Side-chain replacements in a minibinder for a pyridoxamine 5'-phosphate oxidase-like protein

The target is a pyridoxamine 5'-phosphate oxidase-like domain-containing protein from Lentilactobacillus senioris, or possibly one domain of it.

Target sequence: METELMNQALQAADRLALSTSLANLADVKIVNFVWYQDQPGVLYFAAKKNSAAIAVYEQHPDAALVTIPRNEIEHCPSVRSHHVNIEHATQSMLDLLPRYLELIPGYQKIWDASGESLEAFEIKMSSAVVNNDLGNKQTYRF

Starting minibinder, 75 residues: MKIKVKVEEVKKSPLGYDFQAITFELNGEGKKIHFYLFQKSEEEAKLYIVFDNKVKKIEGKKAIKVFEEMKKLGQ

Predicted structure:
């Protein structure tokens, strides 16, 4: 299975660093994300409705990312991509909620506090590199 | 008032849980109640009850018992 290292990296992570830019001004945010095994190359995250970040995504949807392990894991692989497109998700936050509850520790509290103010976004990677720092490296195209 | 029920088939999650869902829809009010059960064993489970954008969590064997009772009510 060519996806073994990718699945390991995604299973180990609940956050990613999302790098965006607009008018030569760079920005980076750490966001929770969720994913589905039957949707390779697609990740989902949430942003506050009417936020400045959403305006950036809509004006310049090209981005980069790296996944962040939820716990300190020896030689945990991470997913890195410089070929990311950000779009509004077709699913609502409520549609995605069970996956957030499953994958993100403590998400119930986040949802109760701010769920109504969140809007769902989709990350599509055209390619990614996964590396576990032991020389195991795999490049993926989607 | 009618209550519509949707029961979804069991799915595997990437974290090793069996996932099941039941949705009750209250016809006259347009409101939905979701029951999301994540189960690893007869003793390890989490049930999330979602209503009016609020989430309540039940853990353990009780989560399984409540979910099965809701499934019976939906039949």
């Amino acid at each position: 299975m060519e996806t073994e290292l990718m699945n390991q990296a995604l299973q180990a992570a609940d956050r990613l660093a999302l790098s965006t830019s607009l008018a030569n001004l760079a920005d980076v945010k750490i966001v929770n994300f969720v994913w589905y095994q039957d949707q390779p190359g697609v990740l989902y995250f949430a942003a506050k409705k009417n936020s400045a970040a959403i305006a950036v995504y809509e004006q310049h949807p090209d981005a980069a990312l790296v996944t962040i392990p939820r716990n300190e894991i020896e030689h945990c692989p991470s997913v890195r991509s410089h070929h990311v497109n950000i779009e509004h998700a077709t699913q609502s936050m409520l549609d995605l909620l069970p996956r957030y509850l499953e994958l993100i520790p403590g998400y119930q509290k986040i949802w109760d506090a701010s769920g109504e103010s969140l809007e769902a976004f989709e990350i599509k990677m055209s390619s990614a590199v996964v590396n576990n720092d032991l020389g195991n490296k795999q490049t993926y195209r989607f | 008032m009618k209550i519509k029920v949707k029961v979804e088939e069991v799915k595997k999650s990437p974290l090793g849980y069996d996932f099941q869902a039941i949705t009750f829809e209250l016809n006259g009010e347009g409101k939905k109640i979701h029951f999301y059960l994540f189960q690893k064993s007869e003793e390890e489970a989490k049930l999330y009850i979602v209503f009016d954008n609020k989430v309540k969590k039940i853990e353990g064997k009780k989560a399984i018992k409540v979910f099965e009772e809701m499934k019976k009510l939906g039949q």

The site on the target is mainly helical. Leu94, Leu97, Pro98, Leu101, Leu103 and Trp111 offer nonpolar surface, interspersed with the polar Gln11, Arg99, Glu102, Gln108 and Glu116. Loops contribute Trp35, Gln37 and Arg70. All structures and outcomes described here are computed, not measured.

In the starting binder, Ser13 hydrogen-bonds to target Glu102, with Pro14 and Leu15 making contact alongside it. The binder's strands lay Phe19, Tyr36 and Phe38 against target Pro98, Tyr48 against target Leu101, and Val50 against target Leu97. Binder Asn53 and Val55 meet the region around target Trp111. Each step makes one or two replacements in the working design, the best design up to that point.

As a result of F19G/Y36F, the first step, predicted affinity decreases. Glycine gives up the contact that binder Phe19 makes with target Pro98, while Phe36 rests on that proline as the tyrosine does. Elsewhere, binder Lys11 gains a salt bridge to target Asp38, and binder Val55 loses its backbone hydrogen bond to target Gln108. The missing ring is a plausible cause, but the two replacements are not separated, and neither is kept.

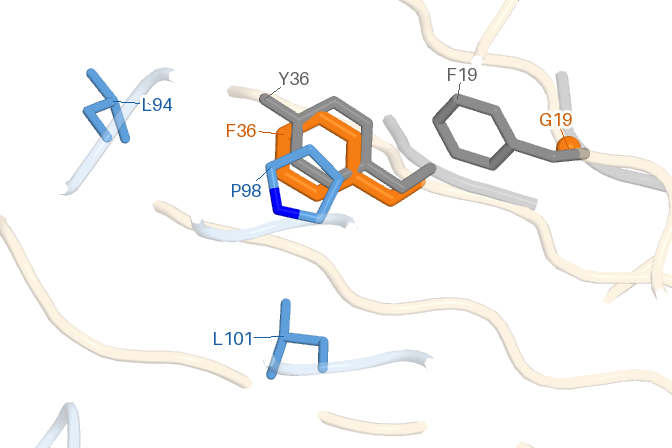
F19G/Y36F near target Leu94, Pro98 and Leu101, with old side chains in gray, new ones in orange and target residues in blue. Here and below, any dashes link polar atoms that lie close in one sampled model; the text goes by what most predictions agree on, which may be fewer bonds.

It seems from the modelling that S13P/Y36A is very unfavorable to binding. The variant cannot be placed reliably on the target, so its contacts are unknown. Proline lacks the hydroxyl that binder Ser13 offers target Glu102 and generally fits strands poorly, while alanine lacks the ring that lies against target Pro98. Either could be responsible.

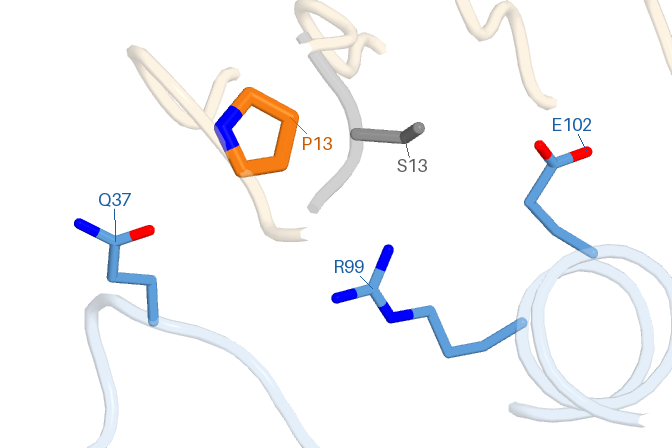
S13P beside target Gln37, Arg99 and Glu102.

If L15I/K56E is made, binding is likely to be comparable. Isoleucine at binder position 15 touches target Glu102 and Leu103 just as its isomer leucine does. Position 56 only grazes target Gln108 with either charge, which may be why the reversal matters little. The starting sequence remains the working design.

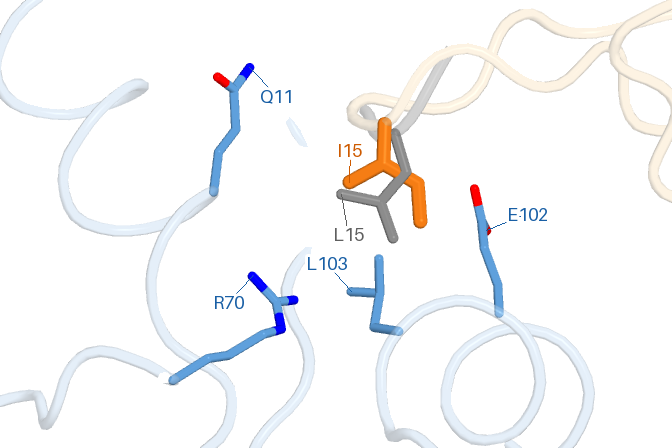
L15I with target Gln11, Arg70, Glu102 and Leu103.

Relative to the working design, F19E/Y48H is predicted to bind worse. Binder Glu19 trades packing against target Pro98 for a salt bridge to Arg99, but also brings its negative charge close to target Glu102. Binder His48 keeps the contact with target Leu101. Repulsion and lost packing may outweigh the new ion pair, although the histidine could share the blame. The pair is set aside.

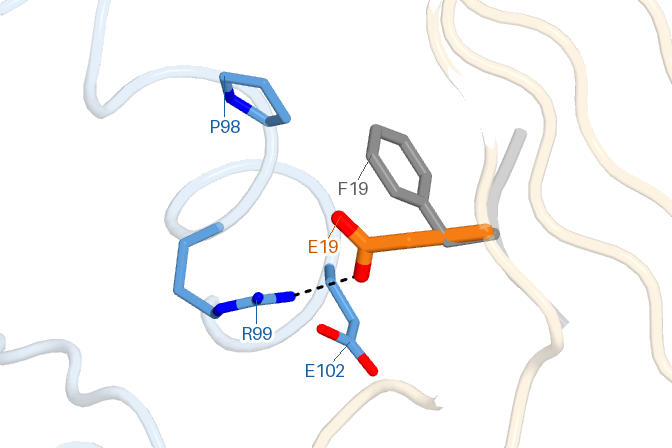
F19E among target Pro98, Arg99 and Glu102.

Think of S13L/P14A as a large downgrade to predicted binding. No dependable arrangement of the complex emerges. Leucine has no side-chain group to hydrogen-bond with target Glu102, and alanine removes the rigid ring that binder Pro14 sets against target Trp35 and Arg99. Their separate costs are unknown, and both are discarded.

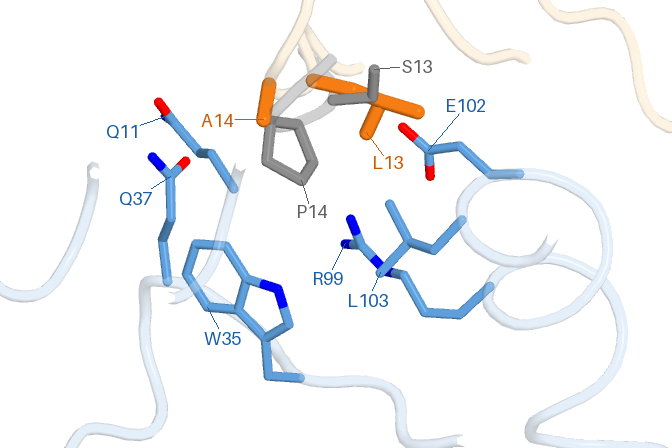
S13L/P14A laid onto the earlier design's pose, near target Trp35, Arg99 and Glu102.

The next pair, S13N/N53Y, makes the binder bind better in the model. Binder Tyr53 gives up the asparagine's hydrogen bond to target Glu116, but keeps the backbone bond to Trp111 and spreads over target Leu94, Trp111, Gly115 and Glu116. Binder Asn13 still hydrogen-bonds to target Glu102, though without the serine's packing. The broad ring on a partly nonpolar patch is the likelier source of the gain, but this step alone cannot show that. Both replacements enter the working design.

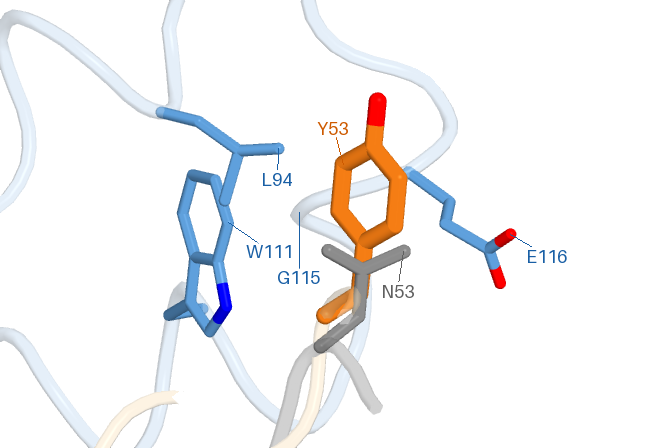
N53Y against target Leu94, Trp111, Gly115 and Glu116.

As a result of Y36F, now made alone, computed affinity falls sharply. The binder loses only a hydroxyl, yet no longer has a well-defined position on the target. The contacts do not explain this: binder Tyr36 shows only packing against target Pro98, which phenylalanine preserves in the different background of the first step. Tyrosine stays.

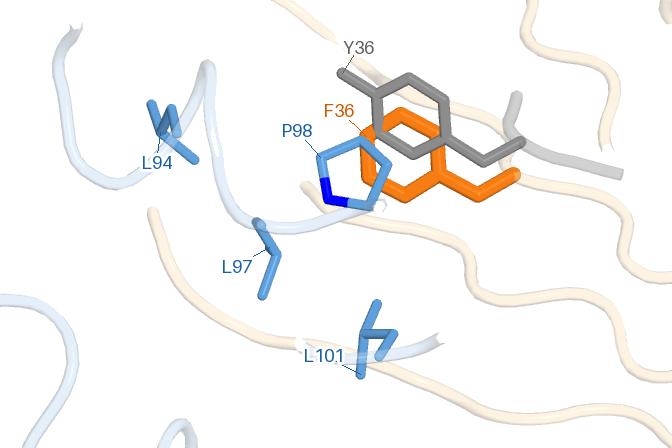
Y36F near target Leu94, Leu97, Pro98 and Leu101.

It seems that N13S, when placed in the working design, is favorable to predicted binding. The restored serine both hydrogen-bonds to target Glu102 and nestles against it, while binder Pro14 and Leu15 regain contact with target Arg99 and Leu103, respectively. The smaller side chain may let this segment sit closer. The variant becomes the working design, and since it differs from the start only by N53Y, the earlier gain can be assigned to the tyrosine.

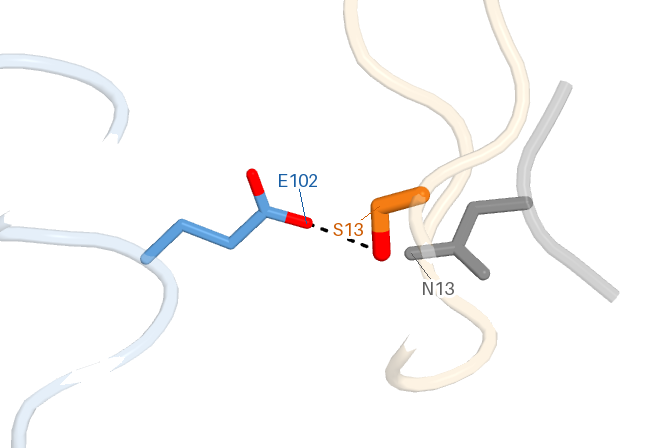
N13S beside target Glu102.

If E44K is made, binding is expected to be much the same. Neither glutamate nor lysine at this binder loop position keeps any lasting contact with the target, so the charge presumably has little to act on. Binder Pro14 loses a contact with target Gln11 at no evident cost. The replacement is not carried forward.

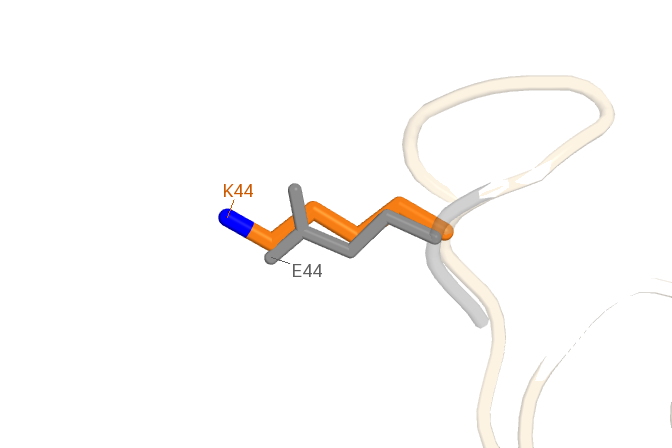
E44K, with no target residue close enough to be drawn.

Relative to the working design, Y53E is predicted to bind less well. Glutamate retains the backbone hydrogen bond to target Trp111 and the contact with Leu94, but loses the ring's packing against target Trp111 and Glu116. It also puts a carboxylate near that of Glu116. Reduced coverage and repulsion probably both contribute, and binder Tyr53 is retained.

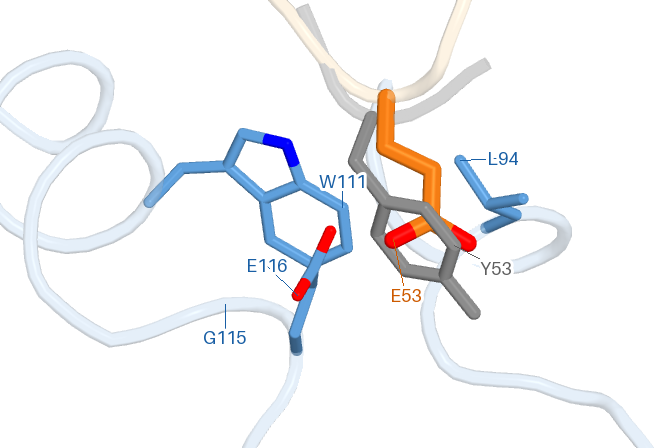
Y53E with target Leu94, Trp111 and Glu116.

Think of V50M as a severe downgrade to modelled binding. Binder Val50 sits on a strand against target Leu97, and with methionine there the calculation finds no trustworthy complex. Both side chains are nonpolar, so shape is the natural suspect: a short, branched residue may fit where a long, flexible one cannot. There are no contacts to confirm this, and valine stays.

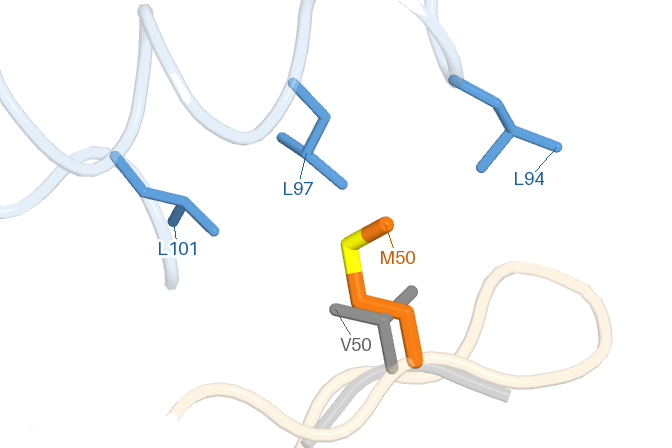
V50M near target Leu94, Leu97 and Leu101.

For the binder, Y53L means far weaker predicted binding. Leucine still touches target Leu94 and Glu116 and keeps the backbone hydrogen bond to Trp111, but no longer lies against that tryptophan. Glutamate loses the same packing, which suggests that reaching Trp111 matters and that nonpolar character alone is insufficient. The contacts do not show why leucine is so much the costlier of the two. It is not adopted.

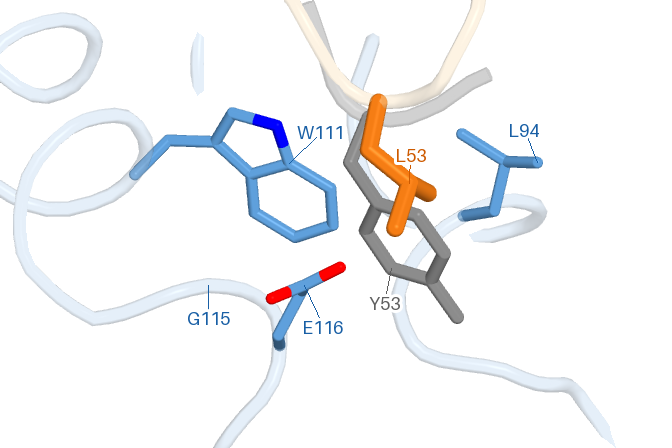
Y53L beside target Leu94, Trp111 and Glu116.

As a result of Y53L/V55S, predicted affinity drops far below that of the working design. Here binder Leu53 does touch target Trp111 and Glu116, but lacks the backbone bond to Trp111 and the contact with Leu94. Binder Ser55 exchanges the valine's packing and backbone bond with target Gln108 for side-chain hydrogen bonds to Gln108 and Asp112, plus a backbone bond to the latter. These polar contacts do not rescue the leucine variant, and the pair is dropped.

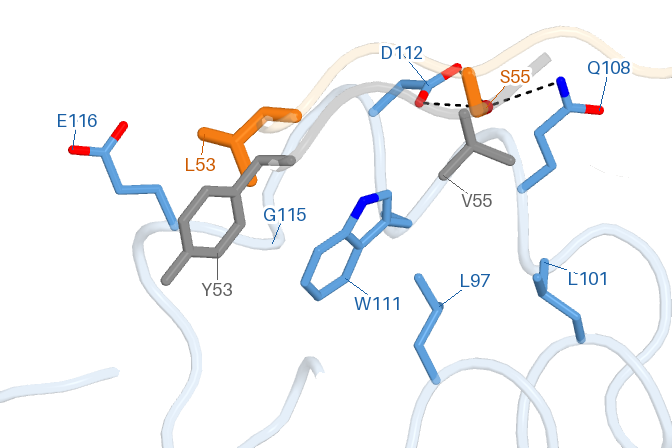
Y53L/V55S near target Gln108, Trp111, Asp112 and Glu116.

It seems from the calculation that S13D is unfavorable to binding. Aspartate replaces the serine's hydrogen bond and packing with a negative charge close to target Glu102, and binder Pro14 loses touch with target Arg99. An ionized carboxylate cannot donate a hydrogen bond and should repel the glutamate, which would account for the decline. Serine is kept.

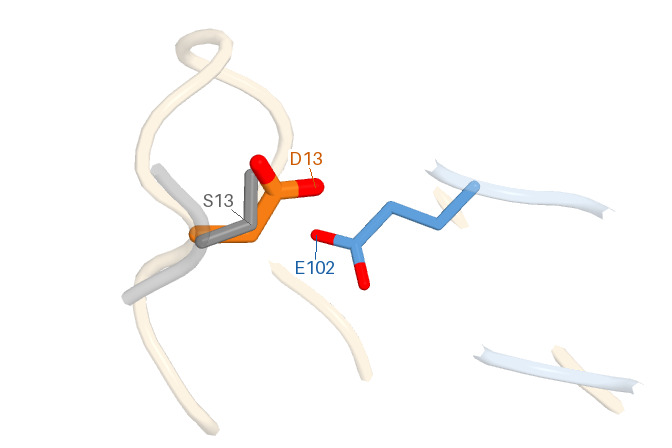
S13D next to target Glu102.

If F38V is made, binding is expected to be much poorer. In the working design, binder Phe38 lies against target Glu102, whereas valine makes no sustained contact with the target. Binder Phe19 picks up a contact with that glutamate, evidently without compensating. Valine is probably too short to span the gap from the strand, so the phenylalanine remains.

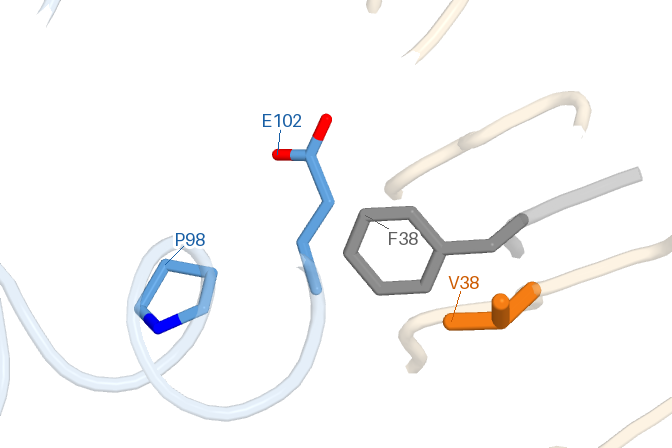
F38V opposite target Pro98 and Glu102.

Relative to the working design, S13V is predicted to bind far worse. Valine preserves the packing against target Glu102 but not the hydrogen bond, and elsewhere binder Asp52 comes near the like charge of target Glu116. Together with the asparagine and aspartate results, this suggests that position 13 needs both small size and a hydrogen-bond donor. The working design is unchanged.

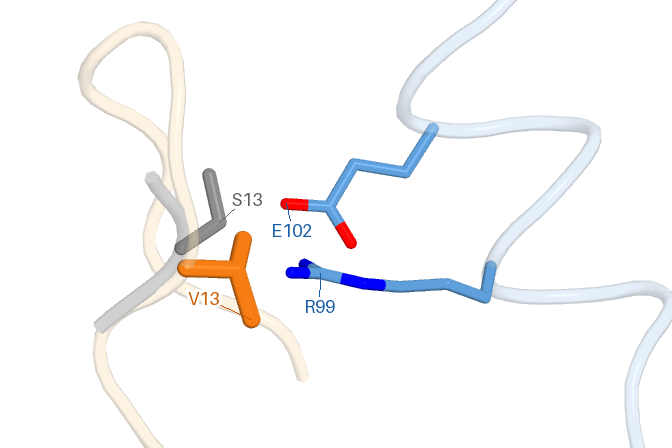
S13V beside target Arg99 and Glu102.

Think of A21P/V55I as an upgrade to predicted binding. Binder Ile55 keeps the valine's backbone hydrogen bond and packing with target Gln108 and, being one carbon larger, also reaches target Leu97, Leu101 and Trp111. Binder position 21 has no persistent contact as either alanine or proline. Fuller nonpolar packing is the likelier explanation, though an indirect effect of the proline cannot be excluded. Both replacements are carried forward.

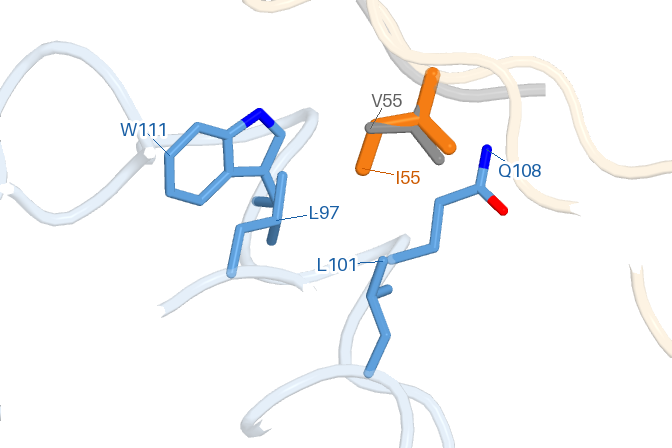
V55I among target Leu97, Leu101, Gln108 and Trp111.

The best design overall carries A21P/N53Y/V55I. It is predicted to bind far better than the start, and its interface is modelled with confidence.

Final sequence: MKIKVKVEEVKKSPLGYDFQPITFELNGEGKKIHFYLFQKSEEEAKLYIVFDYKIKKIEGKKAIKVFEEMKKLGQ

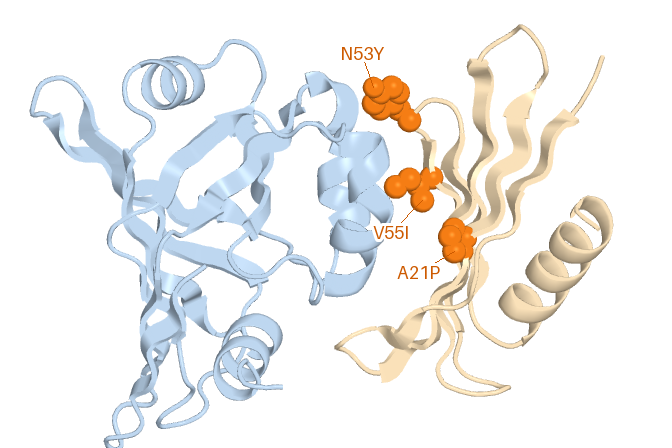
The whole final complex, with the target pale blue, the binder pale orange and the side chains of A21P/N53Y/V55I as orange spheres.

Against this target, the predictions favor a binder that covers the nonpolar helical surface with closely fitting side chains. Around target Trp111, they favor tyrosine at binder position 53 and isoleucine at 55, the latter tested only alongside Pro21; each combines broad packing with a backbone hydrogen bond. In the middle of the site, they favor keeping the binder's aromatic Phe19, Tyr36 and Phe38 over target Pro98, its Tyr48 on target Leu101 and its compact Val50 on target Leu97. Single replacements support this directly at positions 36, 38 and 50. Opposite target Glu102, the preferred partner is a small hydrogen-bond donor, binder Ser13, followed by Pro14 and either leucine or isoleucine at 15.

The predictions disfavor acidic side chains near target Glu102 or Glu116, trimming the aromatic residues at binder positions 36, 38 and 53, putting a long methionine at 50, and enlarging the residue at 13. Charge reversals at the peripheral binder positions 44 and 56 appear to make little difference.